The binder, a nanobody, covered a patch of the chaperone NapD made of neighbouring strands, the loops at their ends and the edge of a helix. This surface mixed valines and exposed backbone with a few charged side chains.

Target sequence: MSAQVIQAEQVQEPPLNILGLVVRCVPDQIGPVRQSICALRGAEIHAEDPAGKLVVTLEQLPGEPPIKAIDQIERISGVVSTSLVYHFCDA

Starting nanobody: QVQLVESGGGLVQAGGSLRLSCAASGFTSDDIVSYWYRQAPGKEREWVAAINVGTGKTRYADSVKGRFTISRDNAKNTVYLQMNSLKPEDTAVYYCNVNEDYNPFSNDNYWGQGTQVTVSA

The two are predicted to dock like this:
């Protein structure tokens, strides 16, 4: 039991730390908002609609605070709302 | 059930003002974005303004910046569109739209019936 926890961290499986986000932007800015989100490390857009909804996952490094990523997206011009709807943390 | 009731439309002379209201019920969260759209005869519906009901953050289409103000009264679950310096080209049916997000893969998108705004020269 003991050293197995340490050894599991050495197995080179990346720890899964995934934020699931719903981003709402104004319809006129979907293109620029998409581009800004895609420039973030570990970001993927899984769905979007013409009204300005984007479904985003963001893989994070261990120790990265979720609020920092949420704040980055919220500051993108055209973004009105950034909601954390899922947080998976594989310790 | 979610319901949106728009009001405040009418006939007004150019340069005048109107205030539209969108009263909402049945929502379970403050994590809501409310939009105003408009559709003039023979044209496609266009976005006008947006507000994050929870934070108060607002955005405006370029055609209405400086003339229209979107606001909220969360105690009344109502979003307002104050329209000043109205022009004949603002003539349209105005629609309230609310987007409530409990599921990233759902389309929980709700529309009002629309209220007519007519601006005479």
């Amino acid at each position: 039991m003991s050293a197995q926890v340490i050894q599991a961290e050495q197995v080179q499986e990346p720890p899964l730390n995934i934020l699931g986000l719903v981003v709402r932007c104004v319809p006129d800015q979907i293109g620029p908002v998409r581009q800004s989100i895609c420039a973030l490390r570990g970001a993927e857009i899984h769905a979007e609609d013409p009204a300005g909804k984007l479904v985003v996952t963001l893989e994070q490094l261990p120790g990265e605070p979720p609020i920092k990523a949420i704040d980055q997206i919220e500051r993108i011009s055209g973004v009105v709302s950034t909601s954390l709807v899922y947080h998976f943390c594989d310790a | 059930q979610v319901q949106l009731v728009e009001s405040g439309g009418g006939l007004v002379q150019a340069g005048g003002s109107l205030r539209l209201s969108c009263a909402a019920s049945g929502f379970t969260s403050d994590d809501i974005v409310s939009y105003w759209y408009r559709q003039a005869p023979g044209k496609e519906r266009e976005w006008v303004a947006a507000i994050n009901v929870g934070t108060g953050k607002t955005r405006y289409a370029d055609s209405v910046k400086g003339r229209f103000t979107i606001s909220r009264d969360n105690a009344k679950n109502t979003v307002y569109l104050q329209m000043n310096s109205l022009k004949p080209e603002d003539t349209a049916v105005y629609y309230c739209n609310v987007n409530e997000d409990y599921n990233p893969f759902s389309n929980d998108n709700y529309w009002g019936q629309g209220t007519q705004v007519t601006v005479s020269a």

Residues are numbered sequentially along each chain, not by an antibody scheme, and every mutation was in the binder. All structures and binding effects here were computed, and would need experiments to confirm them.

In the starting design, CDR1 and framework residues lay along the target's R24 to D28, with CDR1 also reaching target S83. CDR2 met the target's E74, V79 and V80, and CDR3 ran from target R24 across K53, V55 and V85. This design served as the first best design so far.

The predicted affinity of the V33S+N99M mutant came out far behind the start. V33 in CDR1 had rested against target R24 and V80, and N99 in CDR3 had hydrogen-bonded to R24. The mutant could not be placed reliably. Losing either the nonpolar cover or the polar partner for R24 may have been responsible.

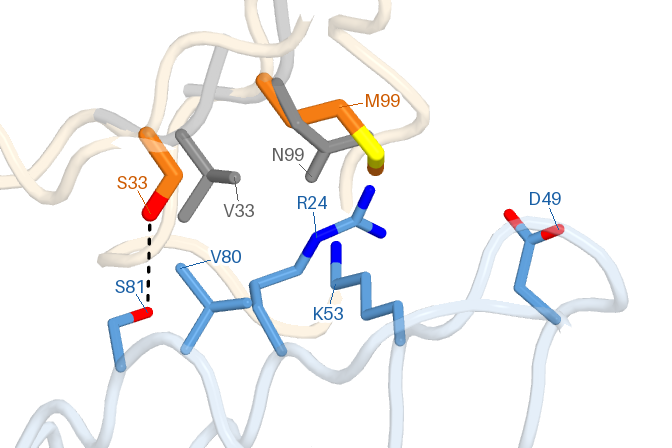
V33S+N99M near target R24 and V80, with old side chains gray, new ones orange and target residues blue. Throughout, dashed lines are the polar contacts of just the one model drawn; only those that persist from model to model count as bonds in the text.

With D31E+N52Y, the binder's hold was expected to loosen greatly. D31 in CDR1 had hydrogen-bonded to target S83, and N52 in CDR2 to the backbone of target V80. No dependable pose emerged. Both replacements were larger and may have overshot these close partners.

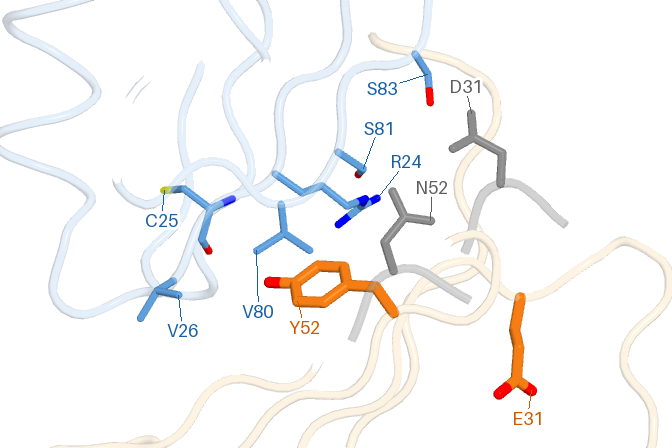
D31E+N52Y near target V80, S81 and S83.

Predicted binding stayed put with N52S. Serine gave up the hydrogen bond to target V80 and only grazed V80 and S81, so that bond appeared dispensable when the replacement was small.

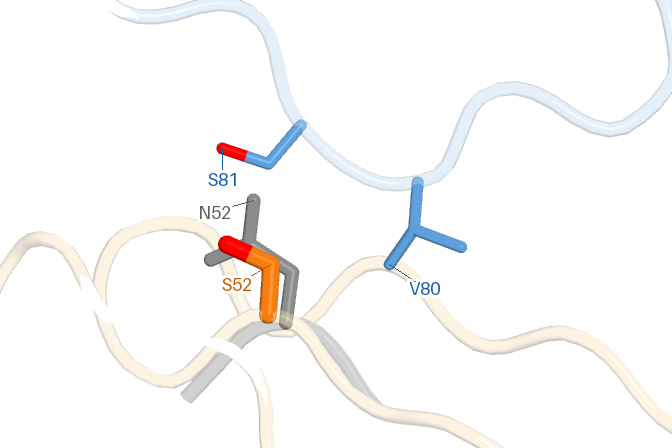
N52S beside target V80 and S81.

N99E disfavored binding in the prediction. It replaced the amide bonded to target R24 with an acid, and the binding mode became uncertain. A salt bridge might have seemed likely, but the longer side chain may have fitted poorly or repelled the binder's own D101.

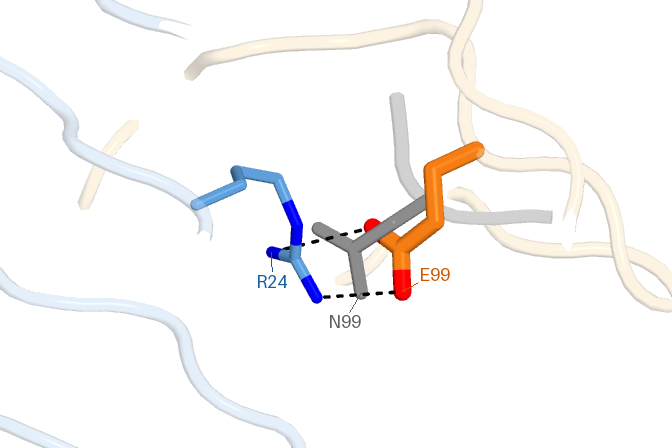
N99E beside target R24.

For Y35E+S106L, computed binding deteriorated sharply. Y35 in CDR1 had hydrogen-bonded to the backbone of target C25, and the backbone of S106 in CDR3 to target K53. The mutant found no convincing placement. Burying an acid could have been costly, though the leucine's share was unknown.

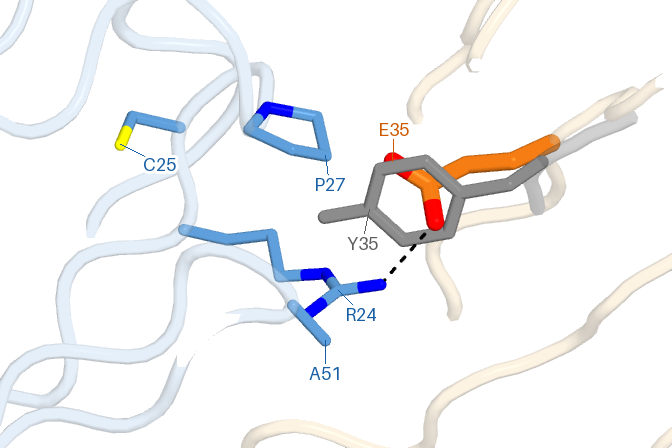
Y35E near target R24, C25 and P27.

The Y35R+A50L mutant came out far behind in predicted affinity. It exchanged the tyrosine bonded to target C25 for a cation and enlarged A50, a CDR2 residue that had brushed target V26 and V80. With no trustworthy pose, buried charge and crowding both remained possible causes.

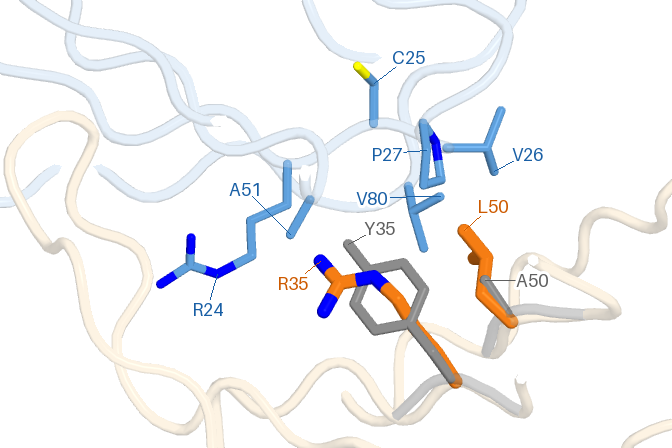
Y35R+A50L laid onto the earlier design's pose, near target C25, V26 and V80.

Given Y35F+A50E, the modelled hold loosened greatly, and the complex was again unresolved. Phenylalanine kept the ring but lacked the hydroxyl for target C25, while glutamate brought charge toward target V26 and V80. The loss could not be assigned to the hydroxyl alone.

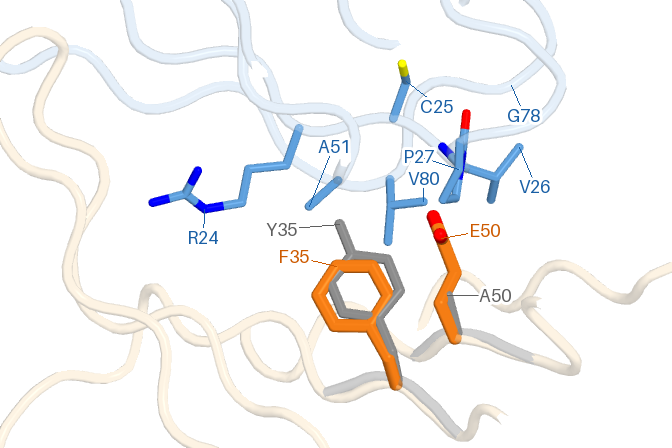
Y35F+A50E laid onto the earlier design's pose, near target C25, V26 and V80.

With D31N+P104L, computed binding stayed about where it was. N31 kept the hydrogen bond to target S83. In CDR3, L104 lost proline's backbone bond to target K53 but still covered V55 and V85 and reached Y86, plausibly an even trade.

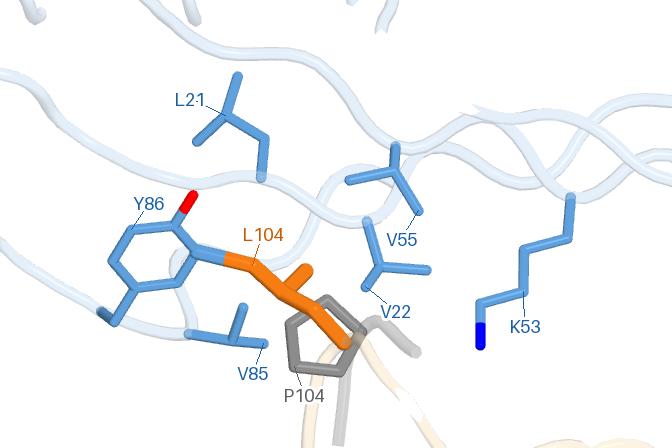
P104L among target K53, V55, V85 and Y86.

Y35M was predicted to be binding-neutral. Methionine lost the hydrogen bond to target C25 and leaned on target P27 instead, suggesting that nonpolar contact could substitute for that bond.

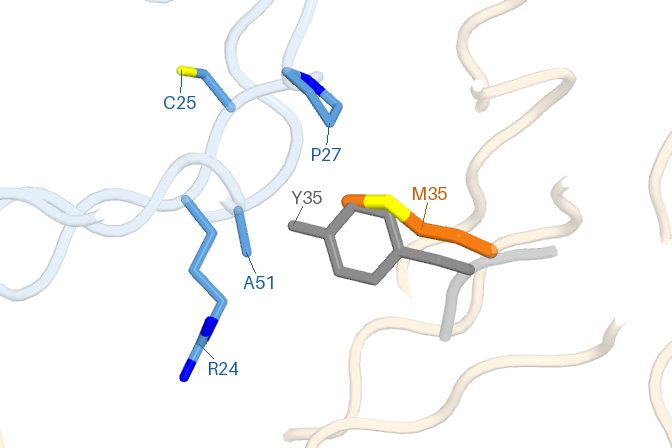
Y35M near target C25 and P27.

For V33I+K57R, predicted binding fell steeply. V33 had sat against target R24 and V80. K57 in CDR2 had formed a salt bridge with target E74 and hydrogen bonds to the backbone of E74 and V79. Although both mutations were conservative, no reliable pose survived, hinting that at least one site depended on exact shape.

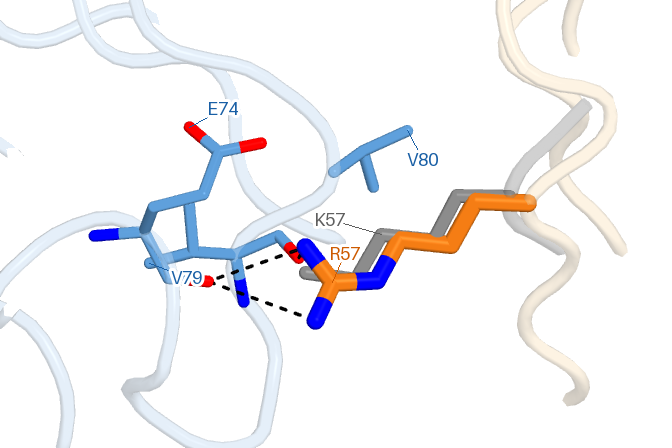
K57R beside target E74, V79 and V80.

The N52T mutant came out far behind in computed affinity and could not be docked with any certainty. Since serine had been tolerated, losing the bond to target V80 was an unlikely explanation. Threonine's branch close to the backbone may have crowded the site.

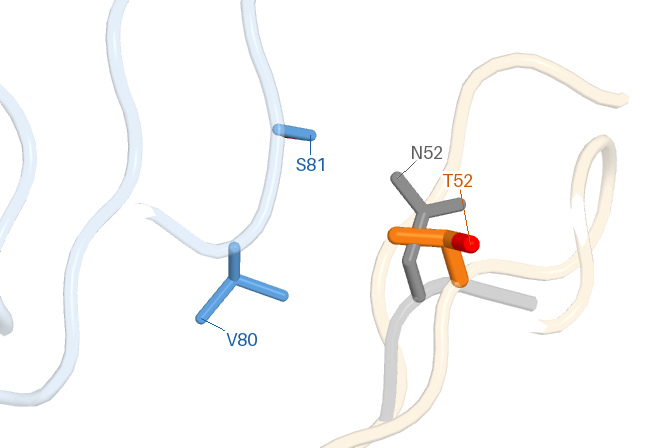
N52T beside target V80 and S81.

With Y35L+N103P, the hold was predicted to loosen, and the pose was left in doubt. Leucine could not bond to target C25. Proline removed the amide hydrogen at a CDR3 position whose backbone had bonded to target K53, and may also have bent the loop.

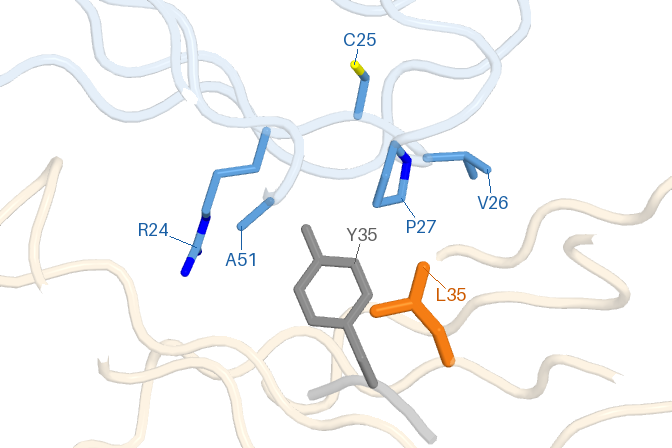
Y35L near target C25, V26 and P27.

Modelled binding went down with Y35K, which had no well-defined placement. Methionine, similarly long and flexible, had been tolerated, so the charge was the likelier problem beside target R24 and P27.

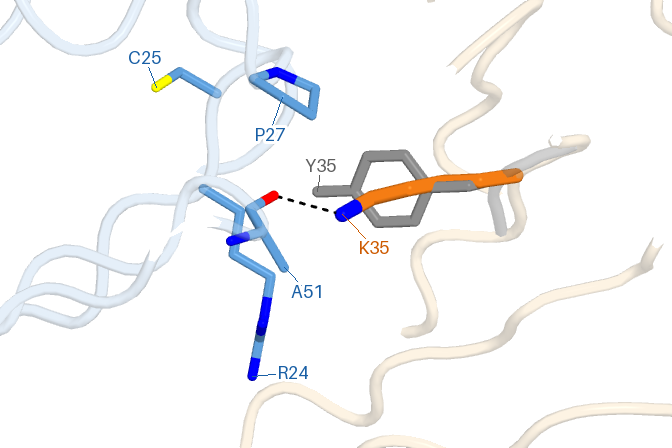
Y35K near target R24, C25 and P27.

Y35W+P104L strongly favored predicted binding and became the best design so far. W35 traded the bond to target C25 for contact with V26 and P27. L104 gave up the bond to target K53 and spread over G20, L21, V55, V85 and Y86. Broader nonpolar burial probably helped. The earlier neutral mutant containing P104L pointed toward tryptophan, but neither mutation was tested alone.

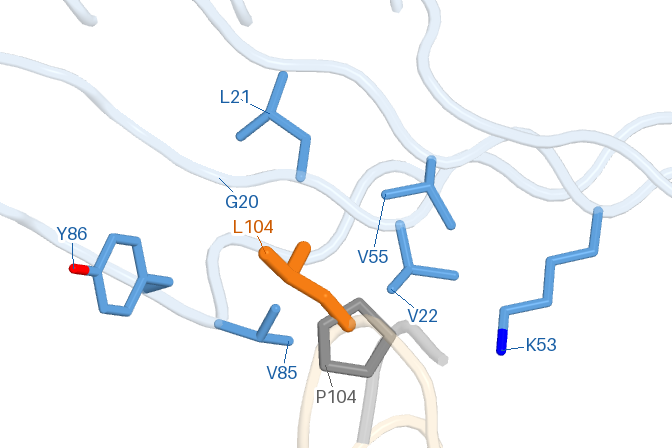
P104L among target G20, L21, V55, V85 and Y86.

For W35Y+N99V, computed binding deteriorated against this new design. Tyrosine regained the bond to target C25 and touched R24, but lost tryptophan's contact with V26 and P27. V99 lay against target R24 as asparagine had, while the binder's L104 slipped off target L21. The result fitted a preference for tryptophan, although valine may have contributed.

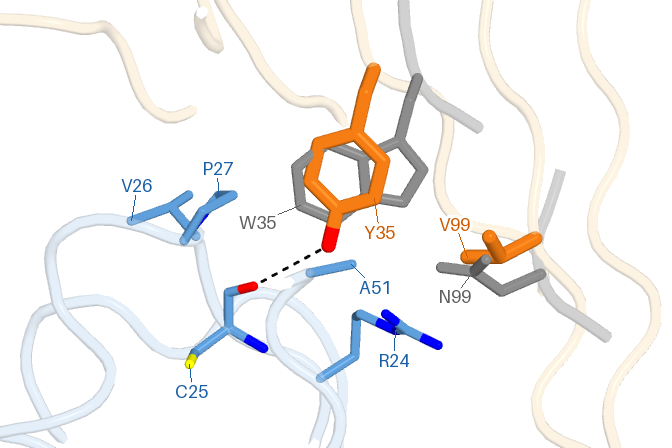
W35Y+N99V near target R24, C25, V26 and P27.

The R59V+D101M mutant came out about even in predicted affinity and was not kept. In CDR2, V59 still touched target V26 and V80 but lost the bond to the V79 backbone. In CDR3, M101 stayed on target V22 without the salt bridge to R24. The binder's D31 picked up a salt bridge to R24 and a hydrogen bond to S83, perhaps compensating.

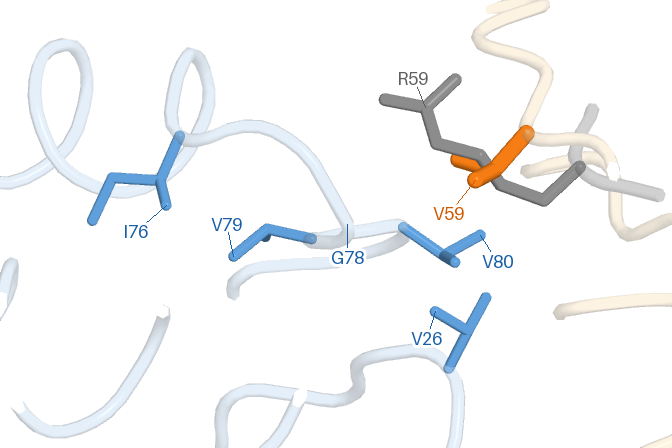
R59V near target V26, V79 and V80.

With D31N alone, the hold was expected to tighten, and this mutant became the best design so far. Both residues rested against target S83, so the contacts did not explain the gain. A neutral amide may have been cheaper to bury than an acid, although no benefit had shown in the earlier pairing with P104L.

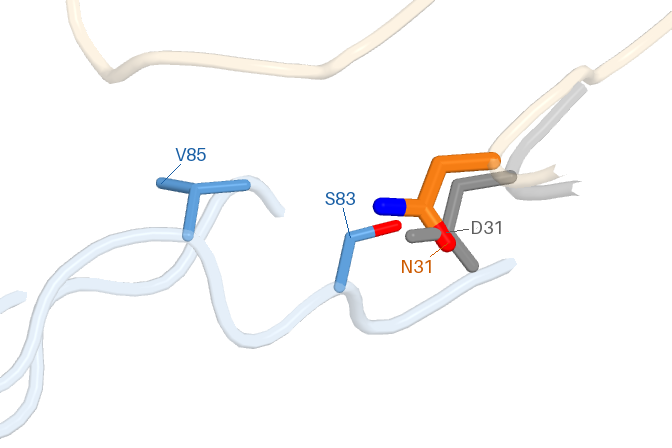
D31N beside target S83 and V85.

Predicted binding went up with F105Y+D108G, and both CDR3 mutations were carried forward. Y105 kept phenylalanine's contact with target V55 and added a hydrogen bond to target K53 through its backbone, not its new hydroxyl. D108 had only skimmed target R24, and glycine made no lasting contact. Either mutation could have helped the loop settle.

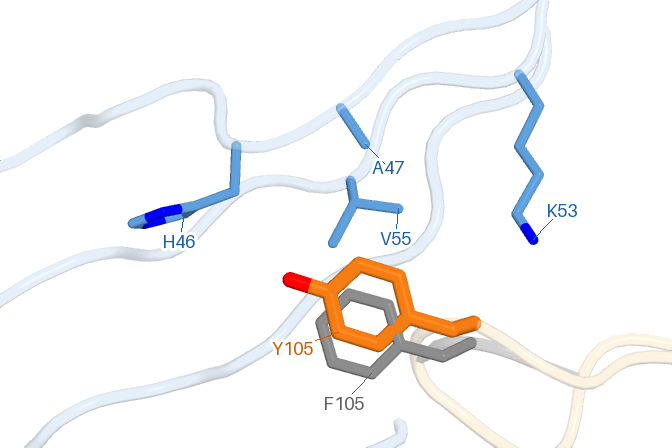
F105Y near target H46, A47, K53 and V55.

Y105L strongly disfavored binding in the model. Leucine held on to neither target V55 nor K53. Elsewhere, the binder's D101 replaced N31 at target S83, and L104 left target G20. An aromatic ring, present in both phenylalanine and tyrosine, seemed to keep CDR3 seated.

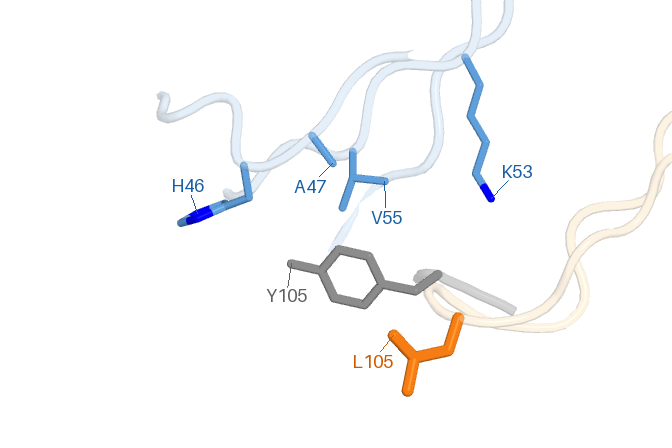
Y105L near target H46, A47, K53 and V55.

The best design overall carried D31N+Y35W+P104L+F105Y+D108G. It was predicted to bind far better than the start, with a confidently modelled interface.

Final nanobody: QVQLVESGGGLVQAGGSLRLSCAASGFTSDNIVSWWYRQAPGKEREWVAAINVGTGKTRYADSVKGRFTISRDNAKNTVYLQMNSLKPEDTAVYYCNVNEDYNLYSNGNYWGQGTQVTVSA

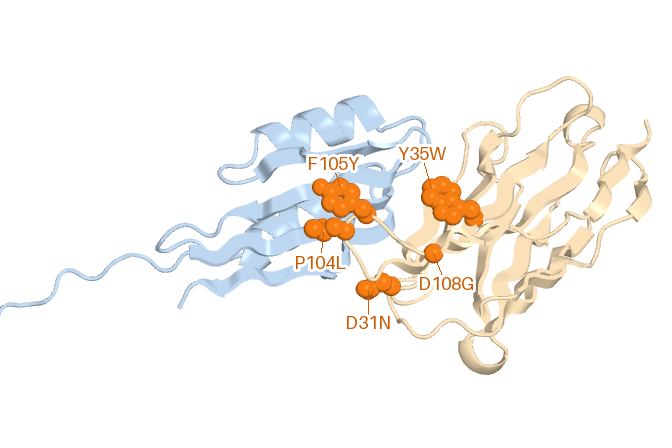
The final complex, with the target pale blue, the binder pale orange and side chains that differ from the start as orange spheres.

On this target, the predictions favored broad nonpolar cover in two places. Binder W35 and framework W47 lay over target V26 and P27, while L104 and an aromatic residue at 105 covered the patch around target V55, V85 and Y86. Polar contacts surrounded these: binder K57 met target E74 and the V79 backbone, N99 and D101 met R24, and a neutral N31 sat by S83. The hydrogen bonds from Y35, N52 and R59 and the D101 salt bridge could each be lost in some mutant without a net predicted cost.

The predictions argued against charge at binder position 35, threonine at 52, glutamate at 99 and leucine at 105. They also favored leaving V33, A50 and K57 unchanged around target V80, though that evidence came only from paired mutations.